Side-chain preferences of an antibody Fv against an archaeal exosome protein

The target is an exosome protein from a Thermoplasmatota archaeon, possibly a single domain of it: MVTFHYIEFKTYCHATENLDKVKKAIENLVGQELEMEVSDAEGYYGNPIKILEGKISRNREMDAFFDRLPREIIKRLLDDLERRIDERCNFFFRIDKGKAYDEEFSLTRGDYSIRVRARVESYPSRKETAVEKMEEYLPFGKESA

The starting binder is an antibody Fv: VH: QVQLQESGPGLVAPSQSLSITCTVSGFPLDDYYMNWVRQPPGKGLEWLGMINFSGNTYYNSALKSRLSISKDNSKSQVFLKMNSLHTDDTARYYCARQYRRRFPYWGQGTTVTVSS VL: DIVLTQSPASLSASVGETVTITCRASGNIDNYLAWYQQKQGKSPQLLVYYASNLADGVPSRFSGSGSGTQYSLKINSLQPDDFGSYYCQHYSYSSVTFGGGTKLEIK

Predicted complex (target, then binder):
Amino acid sequence: MVTFHYIEFKTYCHATENLDKVKKAIENLVGQELEMEVSDAEGYYGNPIKILEGKISRNREMDAFFDRLPREIIKRLLDDLERRIDERCNFFFRIDKGKAYDEEFSLTRGDYSIRVRARVESYPSRKETAVEKMEEYLPFGKESA
Amino acid sequence: QVQLQESGPGLVAPSQSLSITCTVSGFPLDDYYMNWVRQPPGKGLEWLGMINFSGNTYYNSALKSRLSISKDNSKSQVFLKMNSLHTDDTARYYCARQYRRRFPYWGQGTTVTVSS
Amino acid sequence: DIVLTQSPASLSASVGETVTITCRASGNIDNYLAWYQQKQGKSPQLLVYYASNLADGVPSRFSGSGSGTQYSLKINSLQPDDFGSYYCQHYSYSSVTFGGGTKLEIK
Repeated sequence: MVTFHYIEFKTYCHATENLDKVKKAIENLVGQELEMEVSDAEGYYGNPIKILEGKISRNREMDAFFDRLPREIIKRLLDDLERRIDERCNFFFRIDKGKAYDEEFSLTRGDYSIRVRARVESYPSRKETAVEKMEEYLPFGKESA
Repeated sequence: QVQLQESGPGLVAPSQSLSITCTVSGFPLDDYYMNWVRQPPGKGLEWLGMINFSGNTYYNSALKSRLSISKDNSKSQVFLKMNSLHTDDTARYYCARQYRRRFPYWGQGTTVTVSS
Repeated sequence: DIVLTQSPASLSASVGETVTITCRASGNIDNYLAWYQQKQGKSPQLLVYYASNLADGVPSRFSGSGSGTQYSLKINSLQPDDFGSYYCQHYSYSSVTFGGGTKLEIK
């Protein structure tokens, strides 16, 4: 059973940051080495920044990503599912980038973040169905088999 | 062993408030959504509301103005308060532990009679 | 809000018979429907979830089926312990709805 089409990860590397450390932060979150595209852009004030983007699309890798997330993150994602899934069945959340470098994962609303976008496979393709699917999928509070 | 037990006032006068406590054991309360459901004598089940992991609450829209749910994770207790009681609020009140979209564990319920 | 309509409201049957109880939803609920049994004077007990999955310890003579807006609970070879009330339930967007119930009585 396919749960996601893919999971995308995006973060920024500001001019004052070390690119290798930013890459490590995102790879710590994903739990594996990740082939990333790096591109140049300008920030809000015209300052140079780099955009790092990566994707995983193999079912085992995507399941492992969610299985490794701390229980406190899963609880907050479950509480907020309706707000975190859009009409195109994208499931969004942000992880603190600084903490991720230290292998500590926490949700954030701030810009110093790794942005996660998981494209939920739902049939029919509706927000309500994707929310229902994610509530059943996320690995927390499971009854014993 | 999972246990849920409701404790309430038994008899309450109309226009007054109802307070019921659900005391749980055998599981950490902060790992589960908790729900309140009532059943008037001889009638069906009516959902009242729920409280999520972080303490946010959701209520039956018809009753929302009169309901308040809270919890104390450290005491393993969930609380239901209902204001402005009517005789139609006479019912057995249950707490239930949620798993996904279903309720596999229920308390025994406590009967509340609203009578002058 | 989804409204669940159960039928029949009551029925009488003998031990050994097969009965079917239905639940209709006011809109598509994508199989997110549960069934509960409530014996007289007892708390509800989960029987079926996601339309057709039996909860742990539920005898195989119970089965759920349906899709979209129409769902059924079937009880084969009724036992004396099966008499009581049955409720369907749906959960959506932190809102829960129960059907009106079906009372199953011994003939």

The site comprises a helical stretch from R71 to E82, a second around V131 to E136, and the loop from L138 to the C-terminus. It is rich in acidic side chains, interspersed with basic ones and the hydrophobic L78 and F140. Numbering is sequential along each chain. Binder residues are labelled heavy or light, and unlabelled residues are the target's.

All structures here are modelled, and all binding outcomes are predictions drawn from them, not measurements. Each variant is built on and compared with the incumbent, the best design so far.

If heavy Y33→R, N52→D and F53→V are engineered into the starting binder, the target is predicted to find it a far looser partner. No reliable pose emerges. Originally, heavy Y33 hydrogen-bonds to L78 and D79, heavy N52 rests against D79, and heavy F53 lies across K75, L78, D79 and F140. Removing both rings while placing an acid beside D79 plausibly undoes this patch, and the starting design stays.

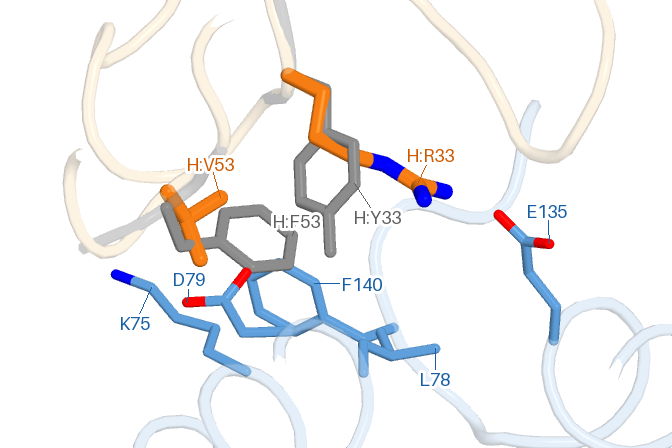
Heavy Y33→R and F53→V overlaid on the earlier pose near K75, L78, D79 and F140, with old side chains gray, new ones orange and target residues blue. Dashes in these pictures mark polar contacts in a single prediction; only those that persist from model to model count as bonds in the text.

With light Y32→G, D56→L and Y93→R installed, the binder is expected to prove superior, and all three are carried forward. Light G32 gives up most of the tyrosine's contact with E132, while light Y50 gains a hydrogen bond to E136. Light R93 keeps contact with E82, adds a hydrogen bond to it through its own backbone, and leaves E128. Light L56 makes no lasting contact. A more positive light chain may suit this acidic surface, though no mutation is isolated.

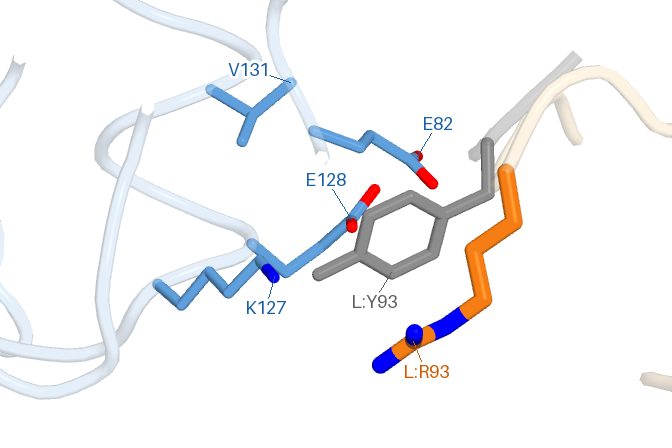
Light Y93→R beside E82, E128 and V131.

Carrying heavy Y33→V, F53→Y and R100→S, the binder is probably far weaker than the incumbent, which stays. The pose shifts, heavy V33 loses hold of the target, and heavy Y53 retains only K75 and L78. Heavy R100 had a salt bridge with E136 and hydrogen bonds to the backbone from E135 to F140, whereas the short serine reaches only E135.

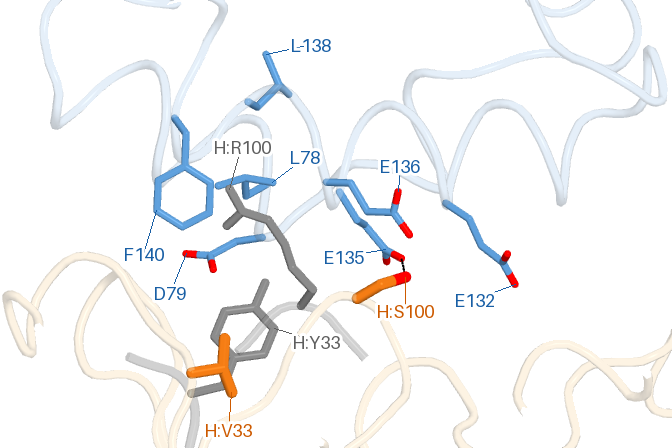
Heavy R100→S and Y33→V with L78, D79, E135, E136 and F140.

Per the model, binding after heavy N52→L and R101→T moves sharply upward, and this variant becomes the incumbent. Heavy L52 lies against D79, as the asparagine did. Heavy T101 trades salt bridges with E128 and E135 for a hydrogen bond to E136. The binder also resettles: heavy Y33 turns its hydrogen bonding from D79 to E135, and heavy Y32 reaches the K142 backbone. The gain may owe more to this new seating than to either side chain's own contacts.

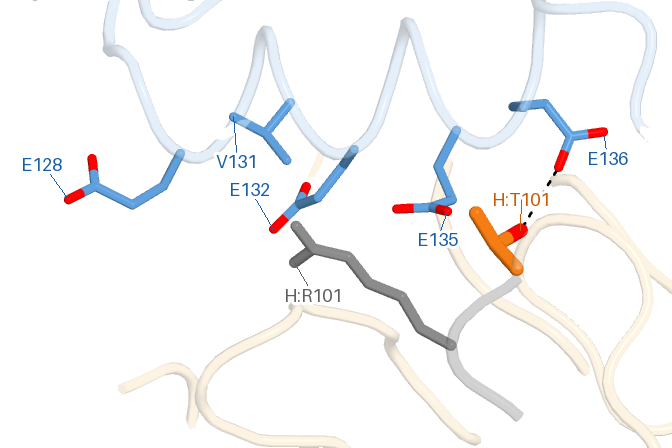
Heavy R101→T among E128, E132, E135 and E136.

Engineering in heavy G26→V, Y32→Q and F53→Y gives a much looser predicted partner, with no dependable pose, so the incumbent stands. Heavy G26 only grazes A145, but heavy Y32 supplies the bond to K142. Heavy F53 sits among K75, L78 and F140, where an added hydroxyl may be unwelcome.

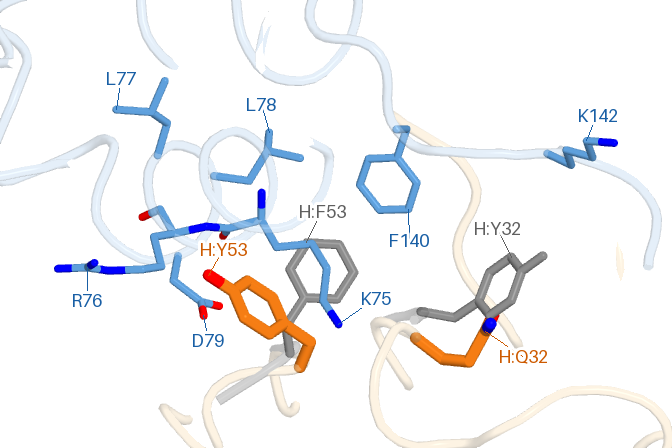
Heavy F53→Y and Y32→Q overlaid on the earlier pose near K75, L78, F140 and K142.

With heavy S54→I, heavy T101→R and light N53→T installed, the modelled binder proves superior and replaces the incumbent. Heavy I54 gives up the serine's side-chain bond to D79 but keeps the backbone one, and packs against K75, R76 and D79, probably using their aliphatic portions. Heavy G55 and N56 gain hydrogen bonds to D79. The restored heavy R101 now forms a salt bridge with E136, so threonine there appears dispensable in this design. Light T53, like its predecessor, has no persistent contact.

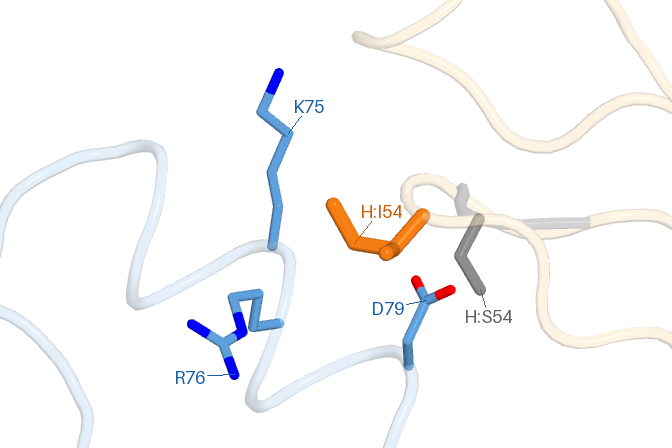
Heavy S54→I against K75, R76 and D79.

Carrying heavy D31→M and Y58→H, the binder is predicted to be weaker, and neither is kept. Methionine touches R71 and K75 but cannot replace the salt bridge from heavy D31 to K75, and heavy D30 loses its backbone bond to that lysine. The shorter histidine scarcely reaches E82, to which heavy Y58 hydrogen-bonds. Either polar loss could explain the decline.

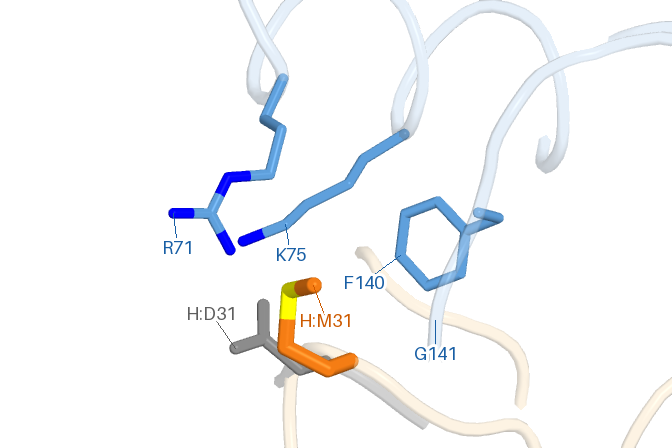
Heavy D31→M near R71, K75 and F140.

Computed binding after heavy Y33→G and light R93→K moves steeply downward, leaving no credible pose and the incumbent in place. Glycine removes a ring that packs on F140 and bonds to E135. In the incumbent, light R93 forms salt bridges with E82 and E135, bonds to the backbone of L78 and D79, and lies against L81 and V131. Lysine keeps the charge but probably cannot reproduce this branched network.

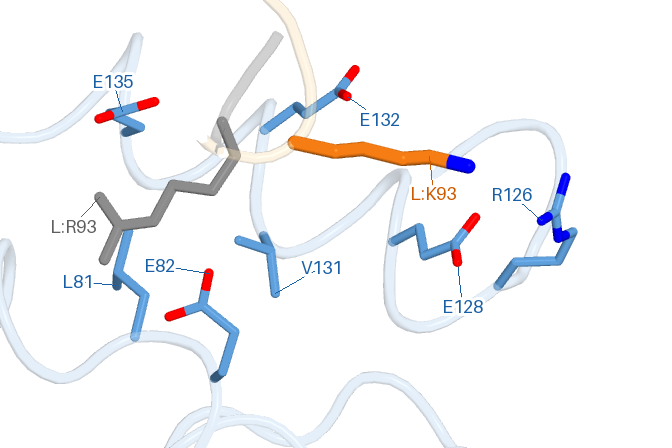
Light R93→K overlaid on the earlier pose near L81, E82, V131 and E135.

If heavy R100→T and light Y91→L are introduced, the target is expected to find the binder a far looser partner. The model cannot place it with confidence, and the incumbent remains. Threonine seems too short to copy heavy R100, which bonds to the backbone of E135, E136 and L138 while resting on F140. Leucine lacks the hydroxyl that light Y91 can offer E135.

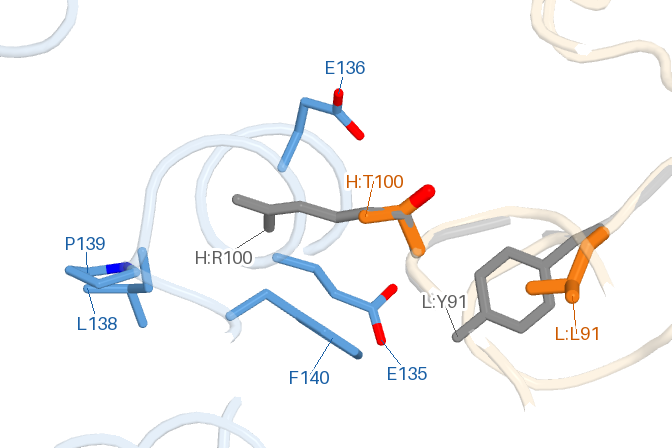
Heavy R100→T and light Y91→L overlaid on the earlier pose near E135, E136, L138 and F140.

With heavy I54→P and Y99→L installed, the binder should prove greatly inferior in the model, which yields no trustworthy pose. Both mutations are dropped. Proline has no amide hydrogen, so it likely forfeits the backbone bond from heavy I54 to D79. Leucine replaces a broad ring that lies along the loop from F140 to E143 and bonds to the G141 backbone.

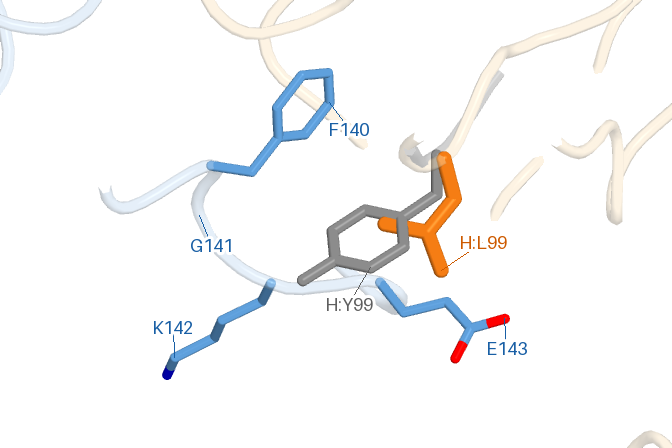
Heavy Y99→L overlaid on the earlier pose along F140, G141, K142 and E143.

Carrying heavy D30→Y, heavy Y58→K and light R93→I, the binder is predicted to be much weaker than the incumbent, which is retained. No clear pose results. Removing heavy D30 would relieve a like-charge approach to E72, but sacrifices a salt bridge with K75. The bond from heavy Y58 to E82 is also at risk, and isoleucine cannot supply the salt bridges of light R93.

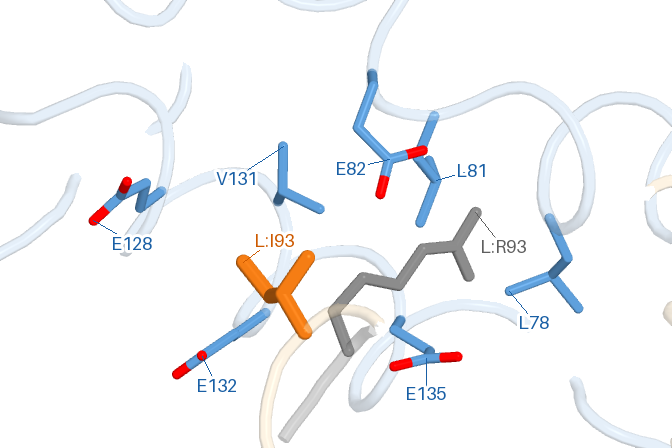
Light R93→I overlaid on the earlier pose near L78, L81, E82 and E135.

Per the model, binding after heavy P104→D and light Y91→D moves downward, so the incumbent holds. Heavy position 104 only brushes E143 in either form. Light D91 abandons the tyrosine's packing and hydrogen bond with E135, and heavy R101 loses its salt bridge with E136. New carboxylates facing these glutamates are probably repelled.

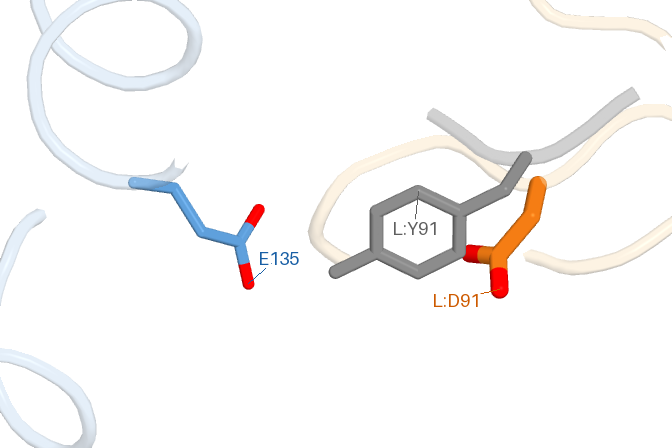
Light Y91→D beside E135.

Engineering in heavy Y33→K, L52→N and R100→K makes a far looser predicted partner, without a convincing pose, and the variant is discarded. Heavy position 52 reverts to the residue it held before the binder resettled. The lysines suit an acidic surface in charge, yet presumably match neither the ring of heavy Y33 against F140 nor the backbone bonding of heavy R100.

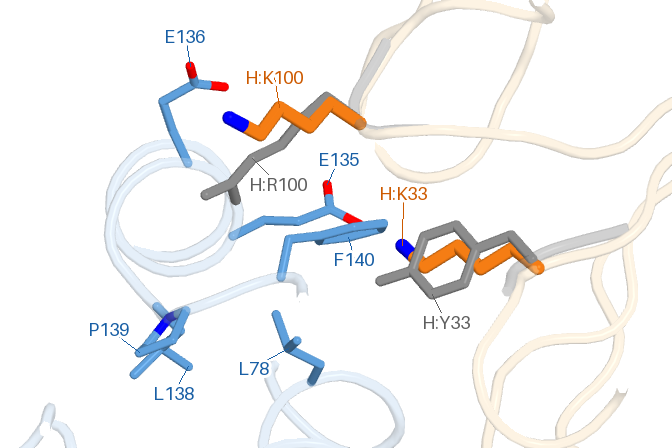
Heavy R100→K and Y33→K overlaid on the earlier pose near E135, E136, L138 and F140.

With heavy Y33→F, L52→F and R97→E installed, the binder is computed to be far inferior, and the incumbent continues. The pose is again uncertain. Heavy F33 keeps a ring but lacks the hydroxyl for E135, and heavy F52 adds bulk beside D79. Heavy E97 reverses the charge of a residue that bonds to the E143 backbone. Any of these could be responsible.

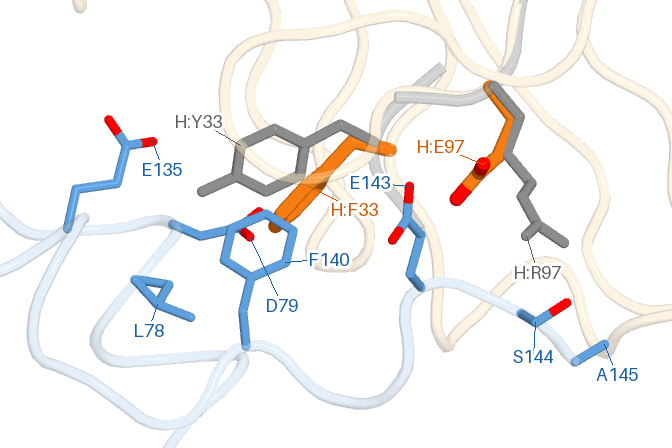
Heavy Y33→F and R97→E overlaid on the earlier pose near D79, E135, F140 and E143.

Carrying heavy Y33→W, heavy N56→Y and light R93→N, the binder is probably much weaker than the incumbent, and nothing is carried forward. Heavy W33 packs on L78 and F140 but bonds to D79 instead of E135. Heavy Y56 touches D79 and D80 without the asparagine's hydrogen bonds, and heavy I54 slips off K75 and D79. Light N93 reaches only E82 and forms no salt bridge. A new salt bridge from heavy R100 to E136 apparently cannot compensate.

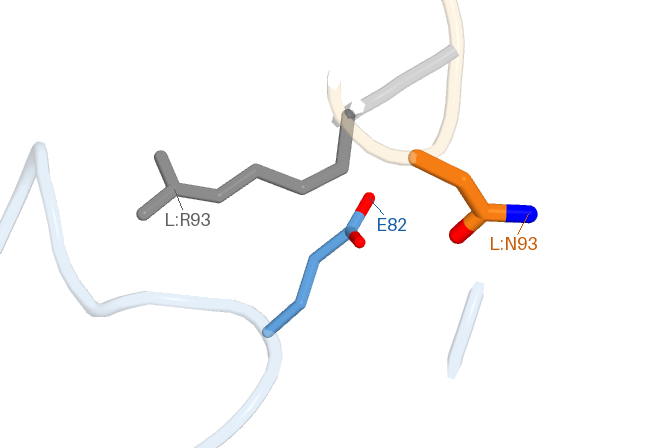
Light R93→N beside E82, with the old binder overlaid on the new pose.

Predicted binding after heavy F53→K and I54→Y moves far downward, with no settled pose, and the incumbent stays. Lysine puts a positive charge next to K75, where heavy F53 packs with L78 and F140. Tyrosine may be too large for the place heavy I54 occupies against K75, R76 and D79.

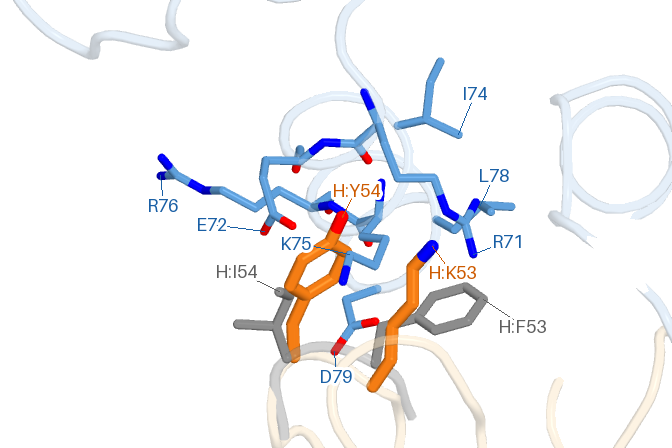
Heavy F53→K and I54→Y overlaid on the earlier pose near K75, R76, L78 and D79.

The best design overall carries heavy N52→L and S54→I with light Y32→G, N53→T, D56→L and Y93→R. It is predicted to bind far better than the start, through a confidently modelled interface: VH: QVQLQESGPGLVAPSQSLSITCTVSGFPLDDYYMNWVRQPPGKGLEWLGMILFIGNTYYNSALKSRLSISKDNSKSQVFLKMNSLHTDDTARYYCARQYRRRFPYWGQGTTVTVSS VL: DIVLTQSPASLSASVGETVTITCRASGNIDNGLAWYQQKQGKSPQLLVYYASTLALGVPSRFSGSGSGTQYSLKINSLQPDDFGSYYCQHYSRSSVTFGGGTKLEIK

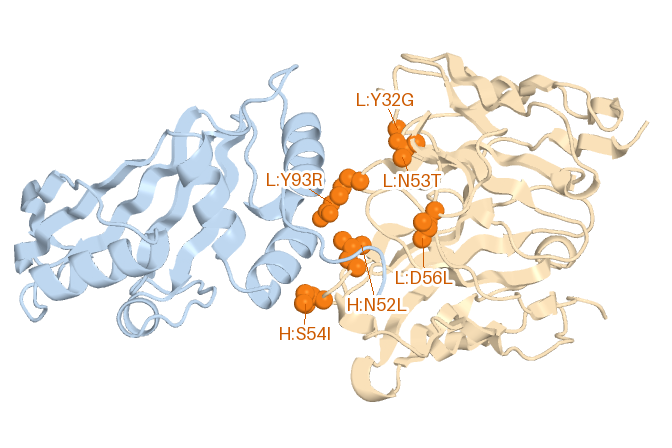
The whole final complex, with the target pale blue, the binder pale orange and side chains that differ from the start as orange spheres.

Because mutations always come in groups, the preferences at single positions are inferences. Around K75, L78, D79 and F140, the predictions favor leucine, phenylalanine and isoleucine at heavy 52, 53 and 54, with the backbone of this loop and heavy N56 bonding to D79. They favor aspartates at heavy 30 and 31 for K75. Tyrosines suit heavy 33 and light 91 for E135, heavy 58 for E82, and heavy 32 and 99 along the terminal loop. Arginine is favored at light 93, where it bridges E82 and E135, and at heavy 100 and 97, where it binds the target's backbone. Heavy R101 and R102 pair with E136 and E143.

The predictions argue against adding acids near D79, E135 or E143, placing proline or tyrosine at heavy 54, and replacing heavy Y33, F53 or R100 or light R93. Even variants with close substitutes at those four positions fare poorly, which suggests that this target needs shape and hydrogen-bond geometry as well as complementary charge.